# Mutations at the interface of a minibinder and D-alanyl-D-alanine dipeptidase

Target, a D-alanyl-D-alanine dipeptidase from Burkholderiales: MTTPTHPLVSISAATHGVLLELAYATANNVAGQIIYARALCLLHRDAEVCLRRAVALAAQSGCRLKIFDAFRPQEAQLILWQTAPDRAYVADPQLGSNHTRGTALDLTLVDSTGAELDMGSGFDEMSQLSHHFNTAVSAQAQANRQLLLSIMEGAGFVHIAHEWWHYALPHPQRYPLLSSEALGPLNPMCSAH

Starting minibinder, 63 residues: SYLEELYKDERHMVREDREDVIKKLREGGGELSDAERAQLNAMERYANKTLARIERLLEEEAQ

Predicted complex (target, then binder):
């Protein structure tokens, strides 16, 4: 390479057929404040390949994907860690988040009308109700979580047990934490002029 | 290591949730519809796969 490049690619409704509702680009999130200056949805190139497969698999079930978050700059992770009501639910920025590797996304399914499927708890609702295998949520929510799980794992992602919305590439050790300074015009923490 | 601690915490959570699934299957009896039973059985299968994956990750971290 004669110039530095970064591994992140832009994700949009036009290019990927997903819906975007980036929670940290609005004030309606667990921190209660706008964290991203720009509503940019970015993924590591390897995760973008898997996302395209997930989109195709979701379509086979009559669903589309709606993305709440993807690449999360380290600065944003620090804000979440410092402002969340309970730090036990937010990864320590020094230890790293797969979102900051560009390899994770938070998402749900929407039906043919664009309505979110009932998942039994909300995005970023940090409680036992949000565990993938929770049995206290309705039978329909359990089935919807299993549908999302089958789609995303069939596409090459892996889940974490305590967040039904969170999926990441396997082998996090292969993907370093990405610096937002290296992103230039793709930095979500910077305003467009 | 940090990863080892994360995997142990996840294993604990999955084990507890799996036990709740098994309890619901055992105590539900004939009151579960065929669809509800199939769903709980699928949840147990996925929890078993998850635990197997976590055990492999823990073995790798121990080396």
């Amino acid at each position: 390479m004669t110039t530095p490049t970064h591994p992140l690619v832009s994700i949009s409704a036009a290019t990927h057929g997903v819906l975007l509702e980036l929670a940290y680009a609005t004030a309606n999130n667990v921190a209660g404040q706008i964290i991203y200056a720009r509503a940019l949805c970015l993924l590591h190139r390897d995760a973008e390949v898997c996302l395209r497969r997930a989109v195709a698999l979701a379509a086979q079930s009559g669903c589309r994907l709606k993305i709440f978050d993807a690449f999360r700059p380290q600065e944003a992770q620090l804000i979440l860690w410092q402002t969340a009501p309970d730090r036990a639910y937010v990864a320590d920025p020094q230890l790293g988040s797969n979102h900051t590797r560009g390899t994770a996304l938070d998402l749900t399914l929407v039906d043919s009308t664009g309505a979110e499927l009932d998942m039994g708890s909300g995005f970023d609702e940090m409680s036992q109700l949000s565990h993938h295998f929770n049995t206290a949520v309705s039978a329909q929510a359990q089935a919807n979580r299993q549908l999302l799980l089958s789609i995303m794992e069939g596409a090459g992602f892996v889940h974490i047990a305590h967040e039904w919305w969170h999926y990441a590439l396997p082998h996090p050790q292969r993907y370093p934490l990405l610096s937002s300074e290296a992103l230039g015009p793709l930095n979500p923490m910077c305003s467009a002029h | 290591s940090y990863l080892e601690e994360l995997y142990k915490d996840e294993r604990h959570m999955v084990r507890e949730d799996r036990e709740d699934v098994i309890k619901k299957l055992r105590e539900g009896g004939g009151e579960l519809s065929d669809a509800e039973r199939a769903q709980l059985n699928a949840m147990e299968r996925y929890a078993n796969k998850t635990l197997a994956r976590i055990e492999r990750l823990l073995e790798e971290e121990a080396q």

The site combines two target loops, around His131–Thr135 and Val158–His162, with a helical face carrying Gln142, Ala143, Gln146 and Leu149. Binder helix 1 lies along the loops, while helix 2 runs from the helical face across target Phe133 to His159. Mutations are always in the binder, and every residue named with a number above 63 is the target's.

No binder here has been made or assayed; structures and outcomes alike are computed.

## Around target Phe133 and the histidine loops

Round 1. Predicted affinity class for Y46R: essentially unaltered. Binder Tyr46 rests against target Phe133 and Leu149. Arginine keeps both contacts and adds a hydrogen bond to Ser150, while binder Glu10 gains one to His162. The added bonds bring no clear benefit, so the starting design remains the running best.

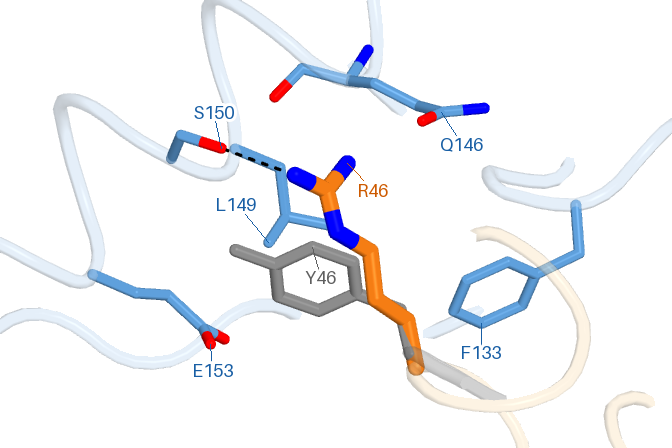
Y46R, with the old side chain gray, the new one orange, and target residues including Phe133, Leu149 and Ser150 blue. Here and below, any dashes link polar atoms that lie close in one sampled model; the text goes by what most predictions agree on, which may be fewer bonds.

Round 2. Should the binder carry D17Q, its affinity is predicted to fall sharply. Binder Asp17 touches and hydrogen-bonds to target His131, whereas the glutamine variant has no reliable placement. A short, charged acceptor probably suits this histidine better than a longer, neutral amide.

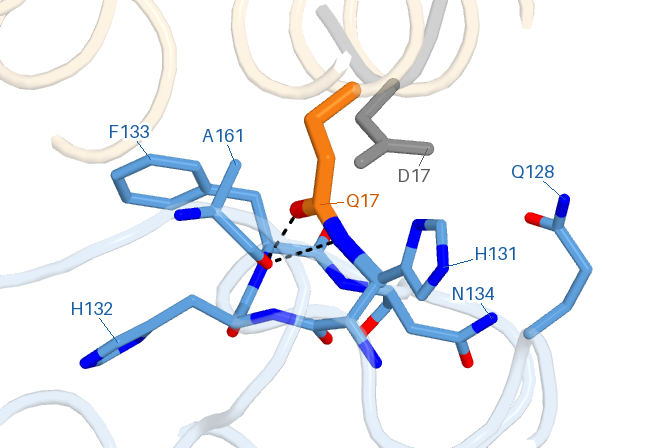
D17Q beside target His131, His132 and Phe133.

Round 3. Re: R53L, the binder is modelled to bind far more loosely. Binder Arg53 lies against target Val158 and hydrogen-bonds to the His159 backbone. Leucine's side chain cannot make that bond and may be too greasy for this spot; no convincing complex emerges.

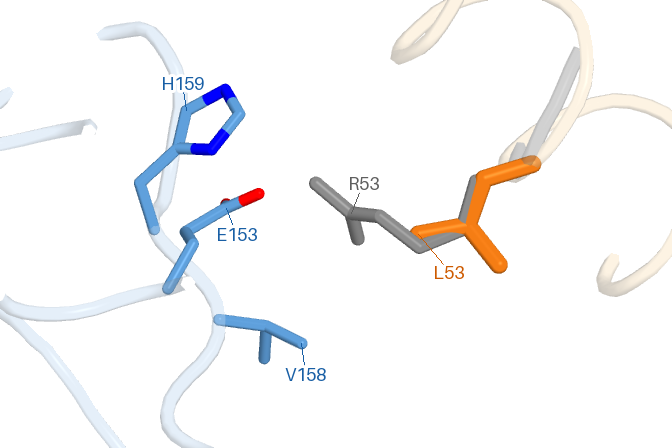
R53L, laid onto the earlier pose, near target Glu153, Val158 and His159.

Round 4. Judged against the running best, the E10L+M43R variant's predicted hold is much looser. Binder Glu10 hydrogen-bonds to the target Ala161 backbone, and Met43 nestles among Phe133, Gln142 and Gln146. The variant cannot be placed with confidence. Either removing the polar group or pushing a charge into methionine's niche could be responsible.

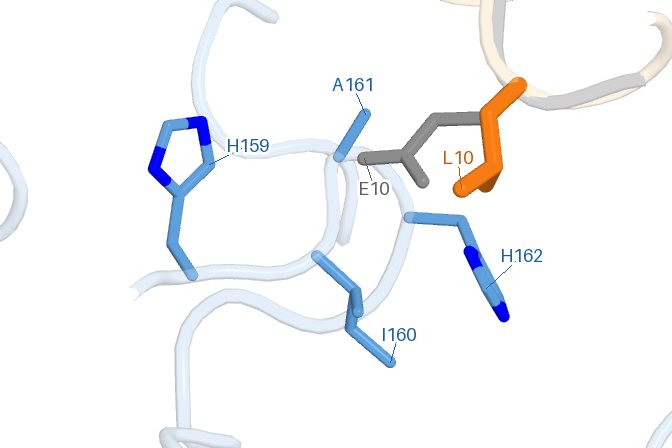
E10L, laid onto the earlier pose, near target Ile160, Ala161 and His162.

Round 5. Expected affinity class for K24N: about the same. Binder Lys24 leans on target Thr135, which the shorter asparagine hardly reaches. This peripheral contact appears to contribute little, and lysine stays.

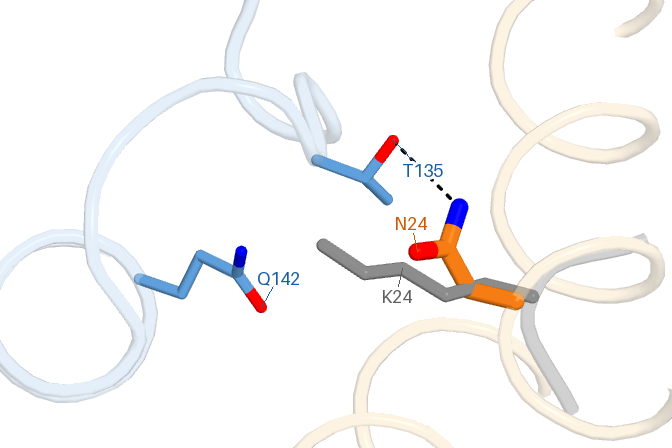
K24N near target Thr135 and Gln142.

## Along the target's His159 and His131 loops

Round 6. With T50L+R53Q, the binder's computed affinity drops steeply. Binder Thr50 hydrogen-bonds to target His159, and Arg53 to that residue's backbone. The pair removes the hydroxyl and shortens the other donor, leaving no dependable binding mode. Their separate costs are unknown.

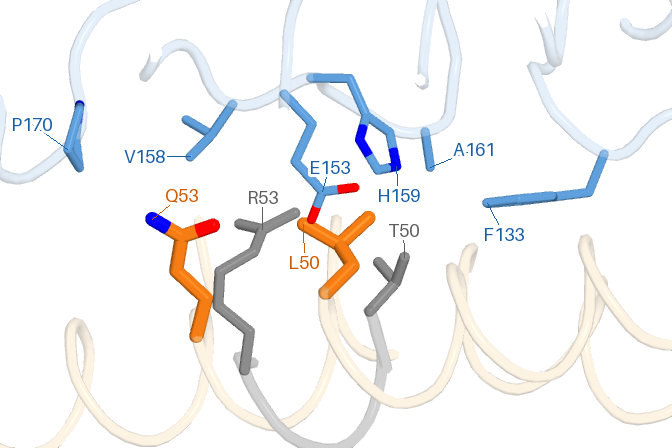
T50L+R53Q near target Phe133, Val158 and His159.

Round 7. As for M13Q+R53N, the prediction is much looser binding. Binder Met13 sits against target His131 and His162. Making it polar while shortening Arg53, the partner of Val158 and His159, leaves the binder without a credible placement. This round alone cannot apportion the loss.

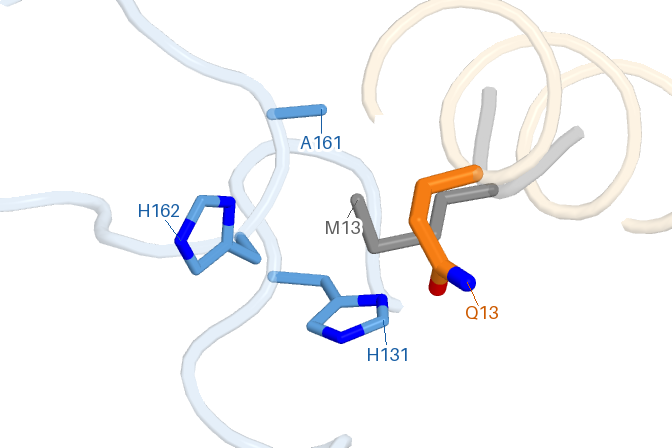
M13Q beside target His131, Ala161 and His162.

Round 8. Against the running best, the M13V variant's modelled hold is firmer. Valine keeps methionine's contacts with target His131 and His162 and, in this model, also meets Ala161. A compact hydrophobic side chain plausibly fits between the loops with less flexibility to lose. M13V is carried forward.

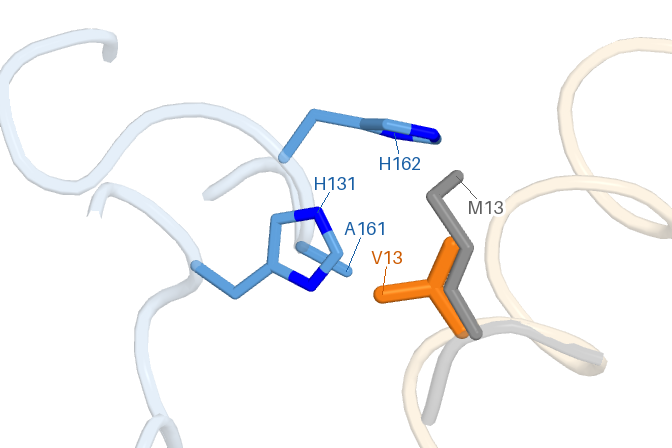
M13V beside target His131, Ala161 and His162.

Round 9. Predicted affinity class for V21S+T50V: severely compromised. Binder Val21 contacts target Thr135, and Thr50 contacts His159. Serine gives up nonpolar surface, while valine keeps threonine's shape without its hydroxyl. The resulting complex is too uncertain to show which change matters more.

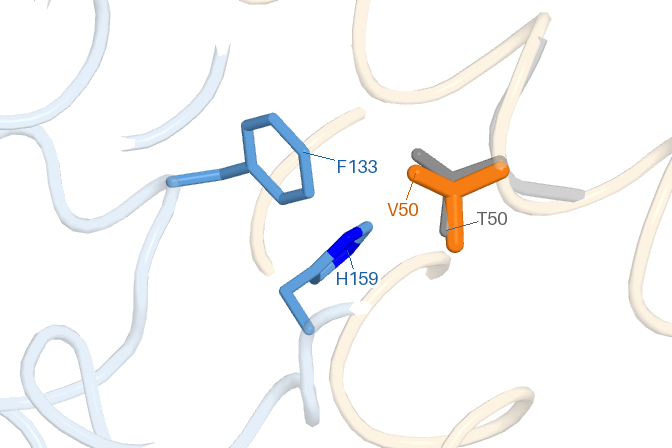
T50V, laid onto the earlier pose, near target Phe133 and His159.

Round 10. Should the binder carry R53N, its affinity is expected to hold roughly steady. In the running best, binder Arg53 touches target Val158 but lacks the earlier backbone bond, and asparagine makes no lasting contact. Arginine stays, though it seems dispensable here. That casts suspicion on M13Q in round 7, with the caveat that the backgrounds differ.

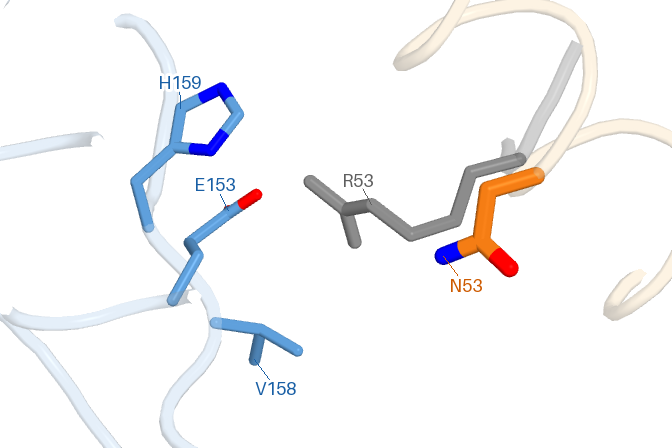
R53N near target Glu153, Val158 and His159.

Round 11. Re: D17Y+T50L, binding is computed to be far looser. Binder Asp17 hydrogen-bonds to target His131 and touches Phe133, while Thr50 meets His159. With both enlarged, no trustworthy arrangement is found. Losing aspartate is a plausible cause, given round 2, but leucine may contribute.

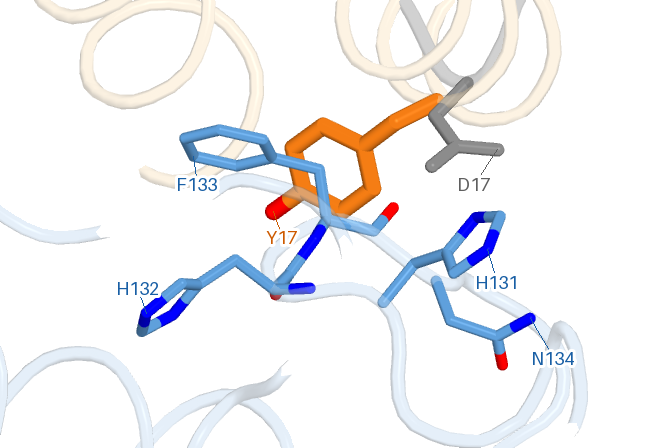
D17Y, laid onto the earlier pose, near target His131 and Phe133.

## The target's helical face and neighbouring loops

Round 12. Compared with the running best, the A42L variant has a firmer predicted hold. Binder Ala42 only grazes target Gln146, whereas leucine is long enough to settle against it. The gain probably comes from covering more of the glutamine, whose methylene groups offer packing surface despite its polar tip. A42L joins M13V in the running best.

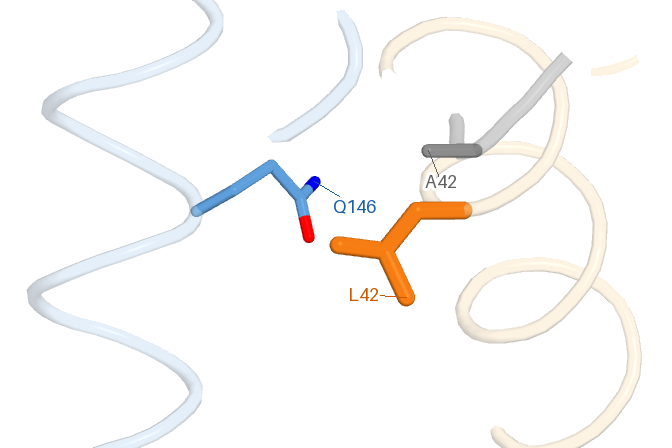
A42L beside target Gln146.

Round 13. Modelled affinity class for V21S: compromised. Binder Val21 rests on target Thr135, but serine scarcely brushes it. New contacts from binder Val14 to Phe133 and Met43 to Thr135 do not compensate, suggesting that valine's nonpolar bulk is useful against the threonine.

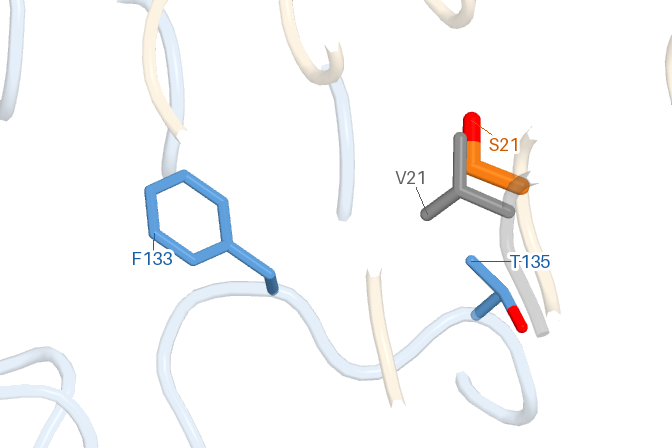
V21S near target Phe133 and Thr135.

Round 14. If the binder carries L42Q+T50L, its affinity is predicted to fall. Binder Gln42 largely loses leucine's contact with target Gln146. Leu50 touches His159, Ile160 and Ala161 but forfeits threonine's hydrogen bond to His159. Either loss may outweigh the wider packing and a new salt bridge from binder Lys49 to target Glu153.

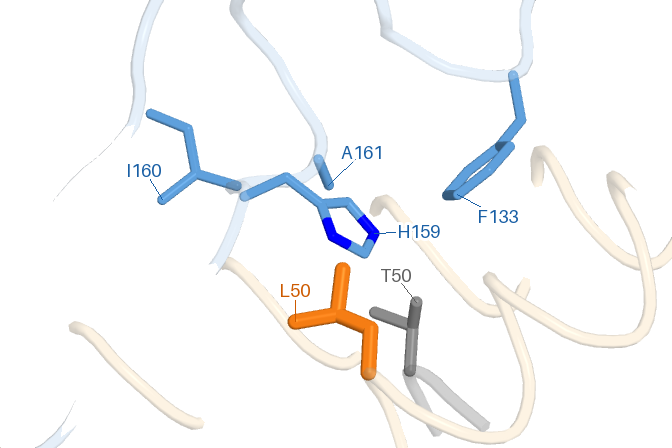
T50L near target His159, Ile160 and Ala161.

Round 15. For Q39Y, much looser binding is expected. Binder Gln39 fits against target Gln142, Ala143 and Gln146, while the tyrosine variant finds no well-defined position. A rigid aromatic ring may be too large where these helices meet.

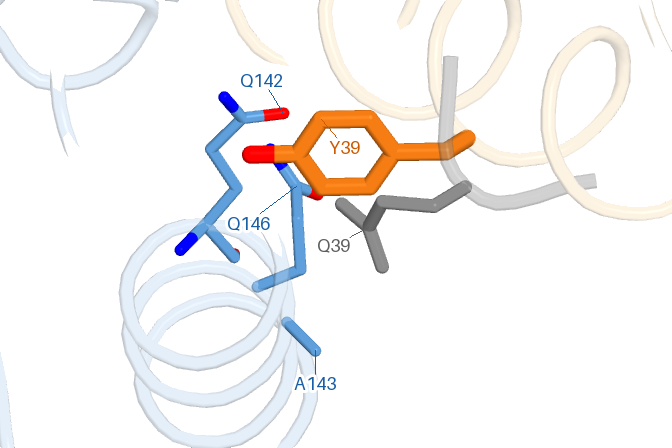
Q39Y, laid onto the earlier pose, near target Gln142, Ala143 and Gln146.

Round 16. Judged against the running best, the Q39V+Y46R variant's computed hold is far firmer. Binder Val39 keeps target Gln142 and Ala143 but lets go of Gln146. Arg46 retains tyrosine's contacts with Phe133 and Leu149 and hydrogen-bonds to Ser150 and to both the side chain and backbone of Gln146. Binder Glu36 also reaches Ala139.

Y46R alone makes little difference in round 1, so the smaller valine may let the helix seat better or free Gln146 for arginine. However, Q39V is never tried alone, and the background now includes Val13 and Leu42. Both mutations are carried forward.

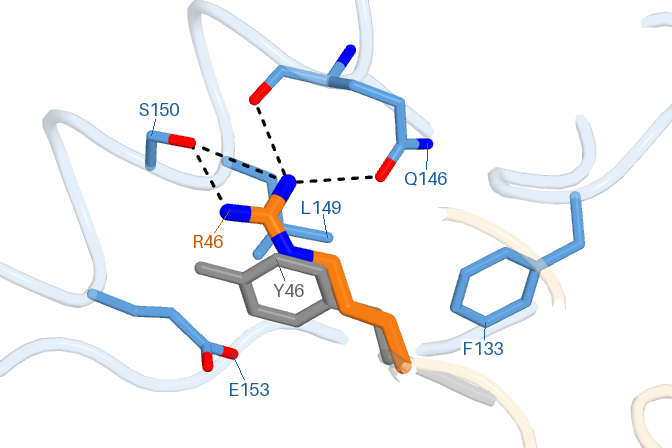
Y46R near target Phe133, Gln146, Leu149 and Ser150.

Round 17. Predicted affinity class for E36D+R53Y: heavily compromised. The shorter binder Asp36 loses target Ala139, and Tyr53 meets Arg87 instead of bonding to the His159 backbone. The binder shifts, losing its Asp9 bond to His162 and its Asp17 packing against His131. Changes on helix 2 thus appear to unsettle helix 1, though neither mutation is isolated.

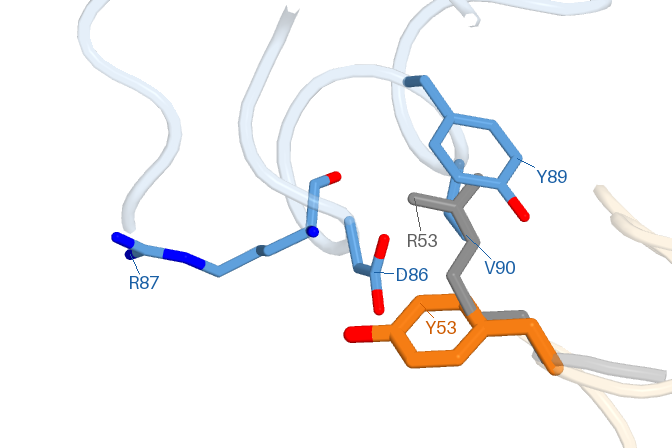
R53Y, with the old binder laid onto the new pose, near target Asp86, Arg87 and Tyr89.

Round 18. Should the binder carry V21L+R46A, its modelled affinity falls a long way. Binder Leu21 still touches target Thr135, but Ala46 keeps only Phe133, losing Leu149 and the bonds to Gln146 and Ser150. The binder moves: its Tyr2 leaves Leu95 for Asn98 and Pro172, Asp9 loses its His162 bond, and Asp17 leaves Phe133. Removing arginine's network is a likely cause, although the larger Leu21 could also displace the binder.

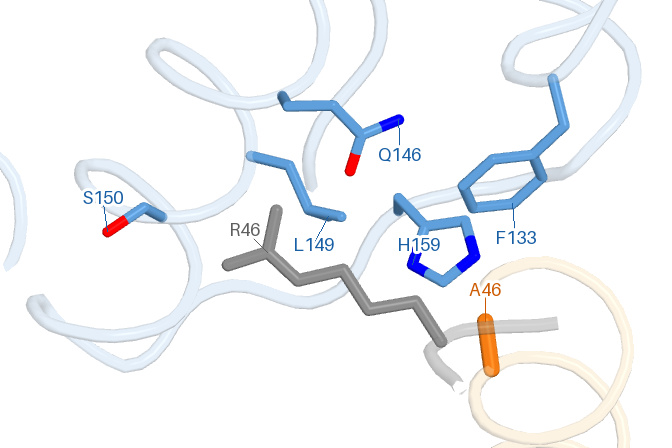
R46A near target Phe133, Gln146, Leu149 and Ser150.

## The whole interface

The overall best carries M13V+Q39V+A42L+Y46R. It is predicted to bind far better than the start, and its interface is modelled with confidence.

Final sequence: SYLEELYKDERHVVREDREDVIKKLREGGGELSDAERAVLNLMERRANKTLARIERLLEEEAQ

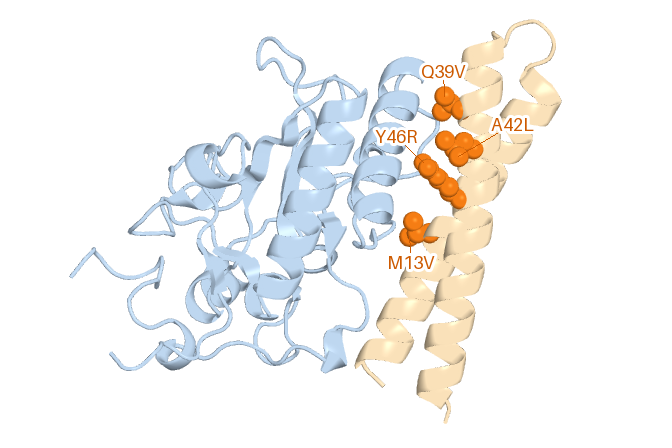
The final complex, with the target pale blue, the binder pale orange, and the side chains from M13V+Q39V+A42L+Y46R as orange spheres.

On binder helix 2, the predictions favor nonpolar packing beside a long hydrogen-bond donor. Compact Val39 meets target Gln142 and Ala143, Leu42 covers Gln146, and Met43 and Ala47 sit against Phe133. Arg46, favored in combination with Val39, lies across Phe133 and Leu149 while bonding to Gln146 and Ser150. Thr50 offers a small hydroxyl-bearing side chain to His159, although its replacements are only tried in pairs.

On binder helix 1, they favor small hydrophobic residues at position 13, between target His131 and His162, and at position 21, against Thr135. A short carboxylate at position 17 suits His131. Asp9 and Glu10 add hydrogen bonds to His162 and the Ala161 backbone, while position 24 tolerates asparagine.

The predictions argue against tyrosine at binder position 39, glutamine at 17, serine at 21 and leucine at 53, even though asparagine is tolerated at 53 in one background. Paired mutations also suggest caution with a charge at 43, a hydrophobic residue at 10 or 50, an aromatic ring at 17 or 53, and truncation at 46. Overall, they favor snug packing that leaves the polar links to the target's histidine loops intact.